Student: The target is an ArsR family transcriptional regulator from an archaeon.

Target sequence: MVVEEKFDPEIKKIESEIIEELLKYQIFSVRGEITSKILFYFITRKNLTQSGLQYLTGFSAGKISQELNDFLEFSLIKISKKSKPWIYTMESVVAETFSRAITLLKTNLKWEKKFLEIKEELKSNREELQQLNGYDEVKEFLEVNLMRFTGFKVVINLWEDLKKKYER

Starting binder: NKIEAELDDYIKIFAPFFPDVAELYDELTENHGFSLSKIKTPQDAYNVAVKYMKETDDEKKKLVIIKFEVLLLYYLDLKEELENQ

Co-folded model of the target and the binder:
């Protein structure tokens, strides 16, 4: 069964408004409007044809083809040529991106158990240690890092859930 | 620069999920002298995160700062990979 691309005009309007808000942030506006809009539509829609992108963005076929070639070169999207029209996808790349970031966090979290052990050692020996130079600095260092580890766990949980939505 | 363009495009994958981090990035860049070009090592990302976490008592803002550190760590990890290809 061939699935027709159907873009509800009201949903398209809401979608374009969200994308315009994202473009207001400096971190997302560096490479220009055309590149950024096409990328954001891949995140919201996951599977697109060249004609679908022309309808959604209003950009010319030539500009869209140029940007798609750049995205393919960067491995940001994949192409399926099983039939026409060709389908471009980003879904697996989104999941891979979150997996990479989650791995970095889990590597840092391997230290949490040791930091908790040291915190308990400082507590158990407080009267002896609190009078020494550096005690307050070490205590603060442990507290800041334990807070970071708690935050990393929150982020991992959020990103694991998001990653699952982009996996097959 | 091709590497910079590729990094920029990959960072945008996070955009719909992290408007709070994007807002923090703009605030730090505009008002606190932050520059991504100064972040060269994981220690730099850590130092930035710790500095700003110490400036607030708001636990929600601390979480946004931690998300920002994670984005910086991802940026550095990907940059190193692309530079070694």

Tutor: Every structure and binding outcome here is a computed prediction, not an experimental measurement.

Student: What does F18->N/V70->G do to the starting binder?

Tutor: It is strongly disfavored by the calculation, and no reliable pose emerges. Binder F18 lay against target W159, and V70 against target L105, F152 and W159. Both edits remove hydrophobic surface, and glycine can also loosen a helix, but their effects cannot be separated here.

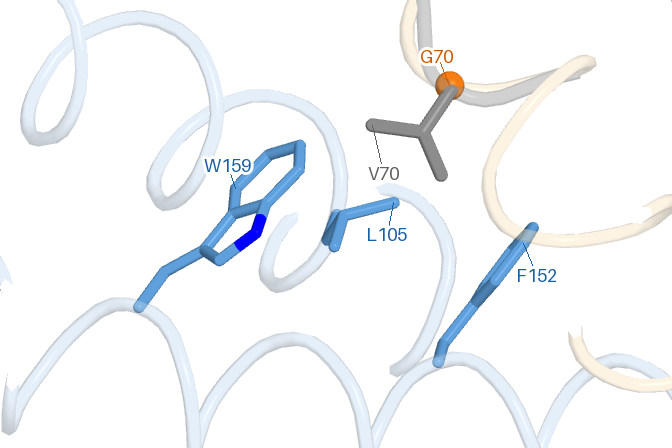
V70->G overlaid on the earlier pose near target L105, F152 and W159, with the old side chain gray, the new orange and target residues blue. Each close-up shows one of several predicted models, with close polar atoms joined by dashes; the text counts only contacts that most of the models share.

Student: What about P16->A/I66->S?

Tutor: This variant is predicted to improve binding and becomes the working design. In the binder's first helix, position 16 moves from target L22 and I43 to F40. In the fourth, S66 trades isoleucine's contacts with target M147, G151 and F152 for a hydrogen bond to the R148 backbone. Removing proline may regularize the helix, though either edit could supply the gain.

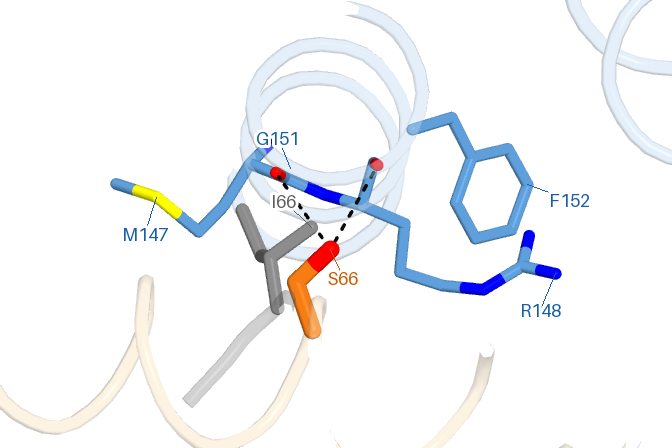
I66->S beside target M147, R148, G151 and F152.

Student: And K12->I?

Tutor: The calculation favors it, so it joins the working design. Lysine's hydrogen bond to target S36 gives way to isoleucine packing against target F28, R31 and L39. A hydrophobic side chain probably suits this largely nonpolar patch better than a positive charge near R31.

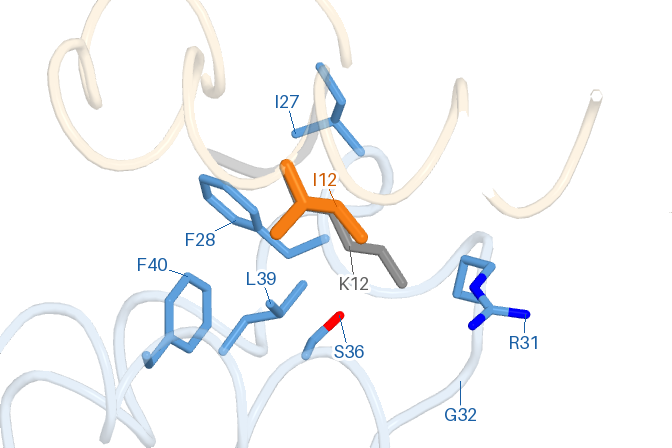
K12->I among target F28, R31, S36 and L39.

Student: How does D8->N/Y10->P/A15->P/Y25->F fare?

Tutor: It is predicted to impair binding severely, leaving no dependable pose. Binder D8 touched target V30 and R31, A15 and Y25 touched target I27, and Y10 hydrogen-bonded to the target F74 backbone. Proline cannot donate a backbone hydrogen bond, so two in the first helix are plausible culprits.

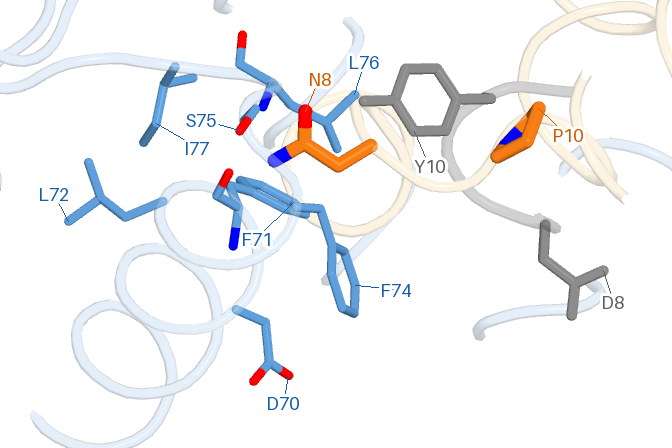
Y10->P and D8->N overlaid on the earlier pose near target F74, S75 and L76.

Student: What happens with D9->E/Y10->L?

Tutor: The calculation strongly disfavors it. E9 keeps the salt bridge to target R31 but leaves L39 and F74. L10 still touches target L76, yet loses V93, T97 and the bond to the F74 backbone. Leucine lacks tyrosine's reach and hydroxyl, which may explain part of the loss.

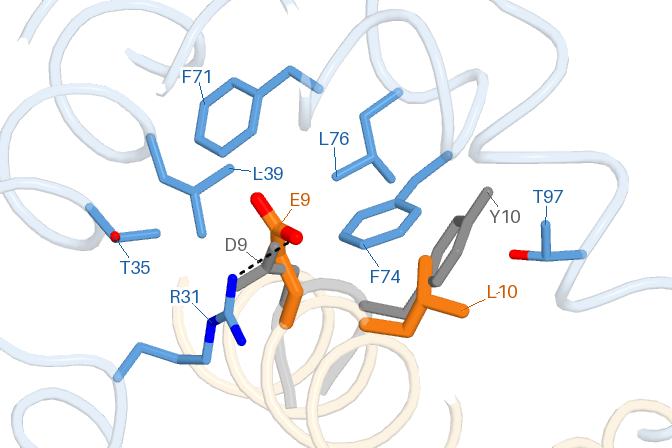
D9->E and Y10->L near target R31, L39, F74 and L76.

Student: What does F17->V do?

Tutor: Predicted binding is impaired. Phenylalanine, at the end of the first helix, reached target I43 and L162, whereas valine meets F98 instead. Neighboring binder F18 also loses target V155 and L158. This hydrophobic pocket seems to need the larger side chain.

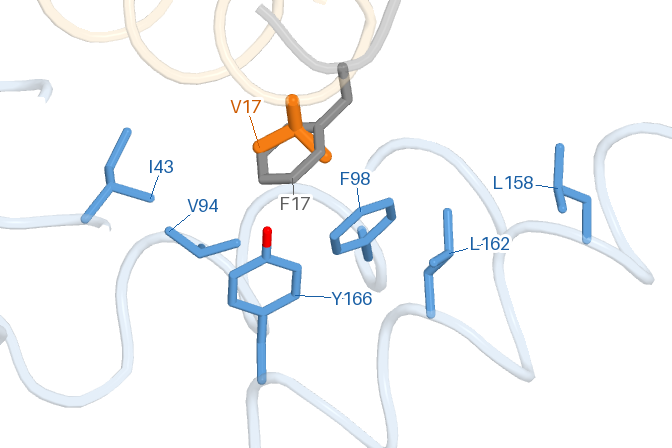
F17->V near target I43, F98 and L162.

Student: And P19->Y/E23->H/S66->Y/L71->S?

Tutor: That variant is heavily disfavored, with no trustworthy placement on the target. Binder P19 touched target L22, E23 touched target Y25, S66 sat against target R148, and L71 grazed target I27. Tyrosine might crowd position 66, and serine at 71 might weaken the binder's core, but neither is tested alone.

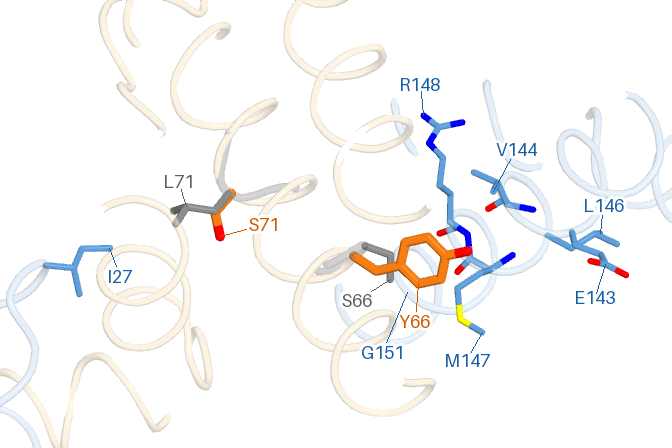
S66->Y and L71->S overlaid on the earlier pose near target I27, M147 and R148.

Student: How about E6->R?

Tutor: It is predicted to impair binding. Arginine keeps glutamate's contact with target F74 and adds a hydrogen bond to its backbone, while binder Y10 loses its own bond there. The two may compete, so a new hydrogen bond need not be a net gain.

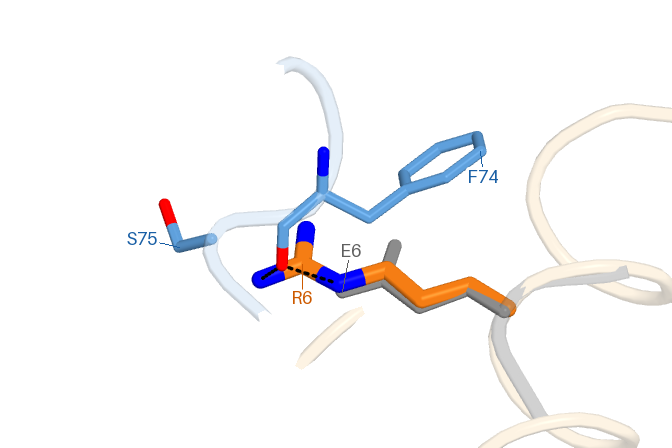
E6->R beside target F74 and S75.

Student: What comes of I11->S?

Tutor: The calculation disfavors it. Isoleucine rested on target I27, while serine makes no lasting contact, and binder D26 loses its hydrogen bond to the I27 backbone. The hydrophobic side chain may help hold that stretch of target against the binder.

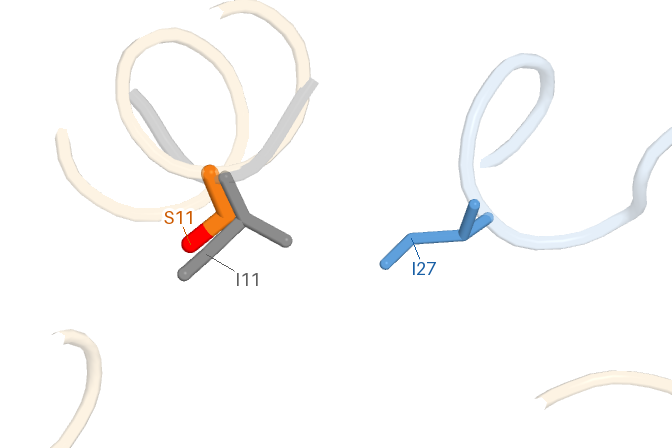
I11->S beside target I27.

Student: And E30->K/S66->T/K67->R/L71->K?

Tutor: Predicted binding is greatly impaired. K30 loses a marginal contact with target Q26, T66 adds target M147 to R148, R67 stays on target V155, and K71 meets target I27. Binder D26 again loses its bond to I27. These modest changes don't explain so large a drop, though a charge at 71 beside a hydrophobic residue could contribute.

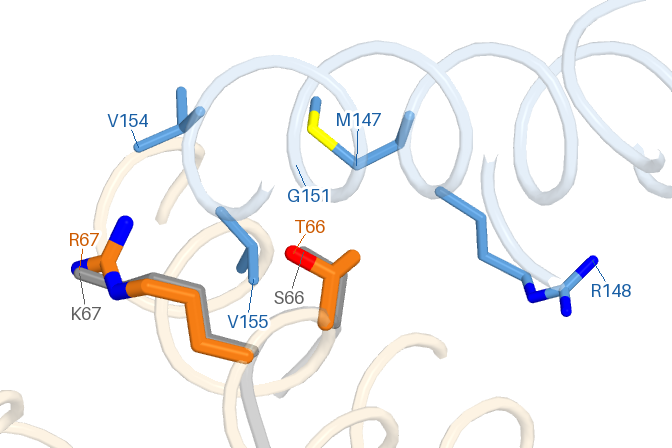
S66->T and K67->R near target M147, R148 and V155.

Student: What about A5->K/A15->L/F18->N/M53->L?

Tutor: The calculation favors this variant, and all its edits enter the working design. K5 leaves target R31, stays on F74 and forms a salt bridge with D70. In the loop, N18 exchanges packing on target V155 and L158 for a hydrogen bond to W159. L15 keeps target I27 and F28, and L53 keeps target M147 and R148. The new polar pairings may help, but no edit can take sole credit. Since F18->N is tolerated here, V70->G looks the likelier problem in the first variant, although the surrounding sequence differs.

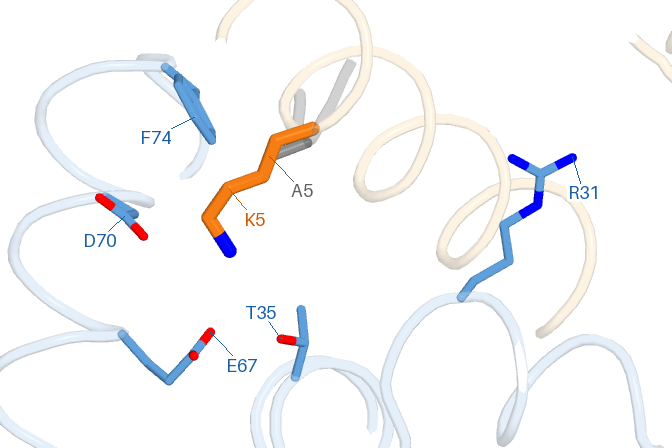
A5->K near target R31, D70 and F74.

Student: How does D8->P/Y10->F do?

Tutor: It is predicted to impair binding. P8 touches target R31 without aspartate's salt bridge. F10 retains target L76 and V93 but has no hydroxyl for the F74 backbone. Either lost interaction could matter, as could proline's strain on the helix.

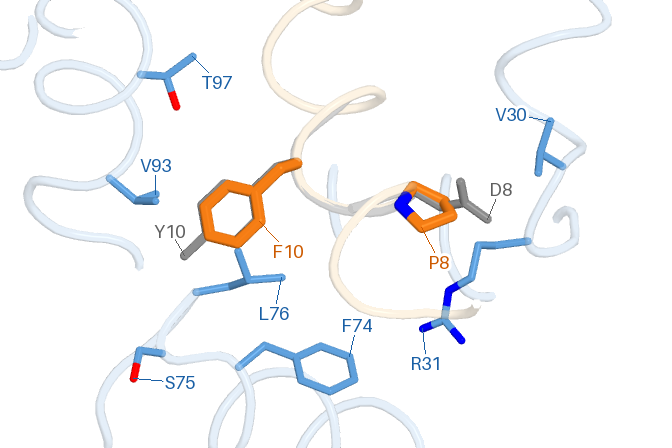
Y10->F and D8->P near target R31, F74, L76 and V93.

Student: And E6->T/F17->Y?

Tutor: This pair is strongly disfavored. T6 still touches target F74. Y17 hydrogen-bonds to target Y166 and keeps V94, but loses phenylalanine's packing on I43, F98 and L162. The hydroxyl may pull the ring out of its hydrophobic seat, while threonine is also a poorer helix former than glutamate.

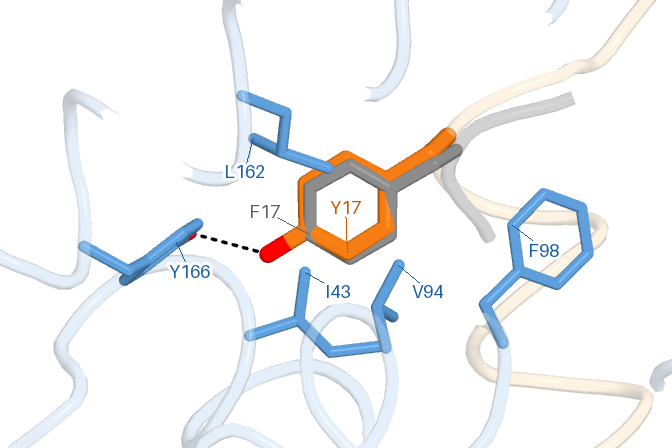
F17->Y among target I43, V94, F98, L162 and Y166.

Student: What does E6->R/Y46->K give?

Tutor: A large predicted impairment of binding, with no credible pose. Binder E6 lay on target F74, and Y46, in the third helix, hydrogen-bonded to target N145 and rested against R148. E6->R was already unfavorable alone, and lysine near R148 may add charge repulsion.

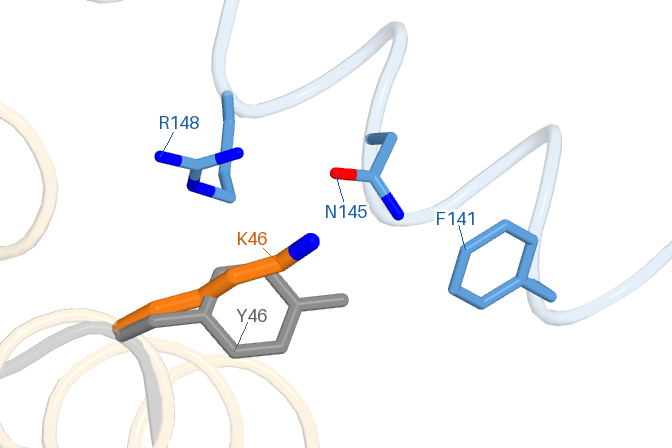
Y46->K overlaid on the earlier pose near target F141, N145 and R148.

Student: How about K5->R/Y10->M?

Tutor: The calculation disfavors it by a wide margin. R5 preserves the salt bridge to target D70 but approaches the like-charged R31. M10 holds no stable contact, giving up target L76, V93 and the F74 backbone. Repulsion and lost anchoring could both contribute.

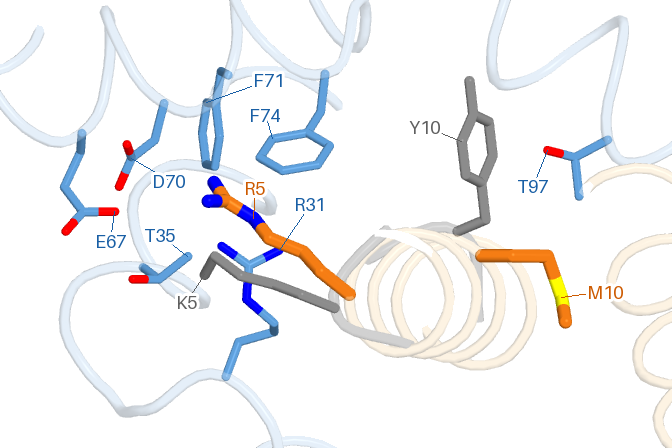
K5->R and Y10->M near target R31, D70 and F74.

Student: And D9->S/Y46->S/D77->S/E81->I?

Tutor: Predicted binding is essentially unchanged, and the working design stays as it is. S9 only brushes target L39, F74 and L76, and S46 loses the bond to target N145. Both salt bridges to target R100 disappear, though S77 hydrogen-bonds to it. Binder Y10 also loses its bond to F74, while binder Y74 gains one to target T97. The lost contacts may be dispensable or compensated. Losing tyrosine at 46 is evidently tolerable here, which points toward the added charges in E6->R/Y46->K.

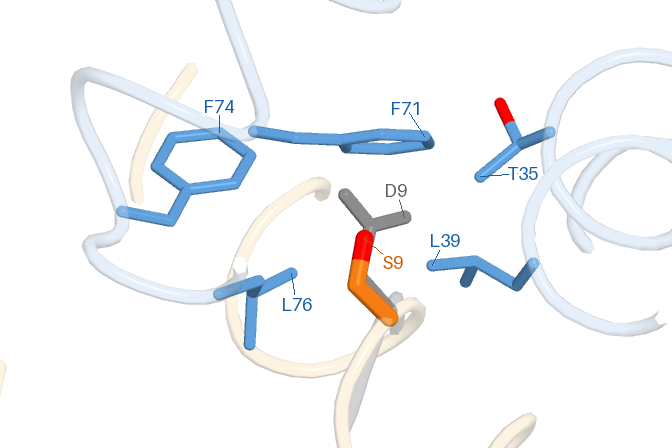
D9->S near target T35, L39, F71, F74 and L76.

Student: What happens with K5->L/I12->R?

Tutor: It is predicted to impair binding sharply. L5 shifts to target L76 and loses the D70 salt bridge. R12 merely skims target F28 and R31, where isoleucine nestled among F28, S36, L39 and F40. That fits the earlier preference for isoleucine over lysine, though both edits may hurt.

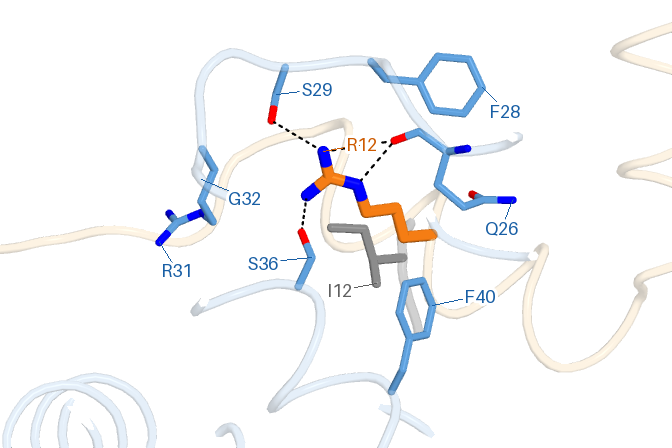
I12->R near target F28, R31, S36 and F40.

Student: And D9->L/F17->V/Y25->K/Y46->A?

Tutor: It is strongly disfavored, and no convincing pose forms. Binder D9 touched target L39, F74 and L76, F17 filled its hydrophobic pocket, Y25 covered target I27, and Y46 bonded to target N145. F17->V was unfavorable alone, and removing two more aromatic rings may compound the loss.

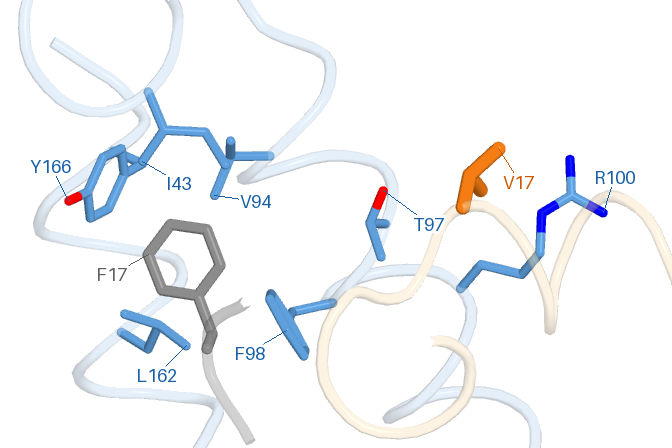
F17->V overlaid on the earlier pose near target I43, V94, F98, L162 and Y166.

Student: Which design is best overall?

Tutor: The working design carrying A5->K/K12->I/A15->L/P16->A/F18->N/M53->L/I66->S. It has a confidently modelled interface and is predicted to bind far better than the starting design.

Final binder: NKIEKELDDYIIIFLAFNPDVAELYDELTENHGFSLSKIKTPQDAYNVAVKYLKETDDEKKKLVISKFEVLLLYYLDLKEELENQ

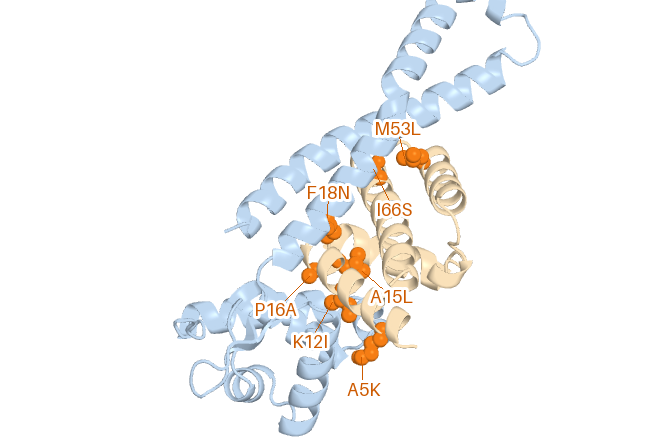
The final complex, with the target pale blue, the binder pale orange and side chains that differ from the start as orange spheres.

Student: What does this target want from a binder?

Tutor: The predictions favor a hydrophobic face on the first helix. Single edits give the clearest support: isoleucine at 12 against target F28, L39 and F40, phenylalanine at 17 among target I43, F98 and L162, and isoleucine over serine at 11, near target I27. Glutamate is preferred to arginine at 6.

Combined edits suggest keeping tyrosine at 10, spanning target F74, L76 and V93, since every variant replacing it is disfavored, and valine at 70 against target L105 and W159. The favored combinations also include lysine at 5 for target D70, asparagine at 18 for target W159, leucine at 15 and 53, alanine at 16 and serine at 66. Positions 9, 46, 77 and 81 appear more forgiving.

The predictions argue against a positive charge at 12 or a smaller side chain at 17. More tentatively, they discourage prolines within the first helix, glycine at 70, further positive charge beside target R31 or R148, and hydrogen bonds gained at the expense of hydrophobic packing at 17.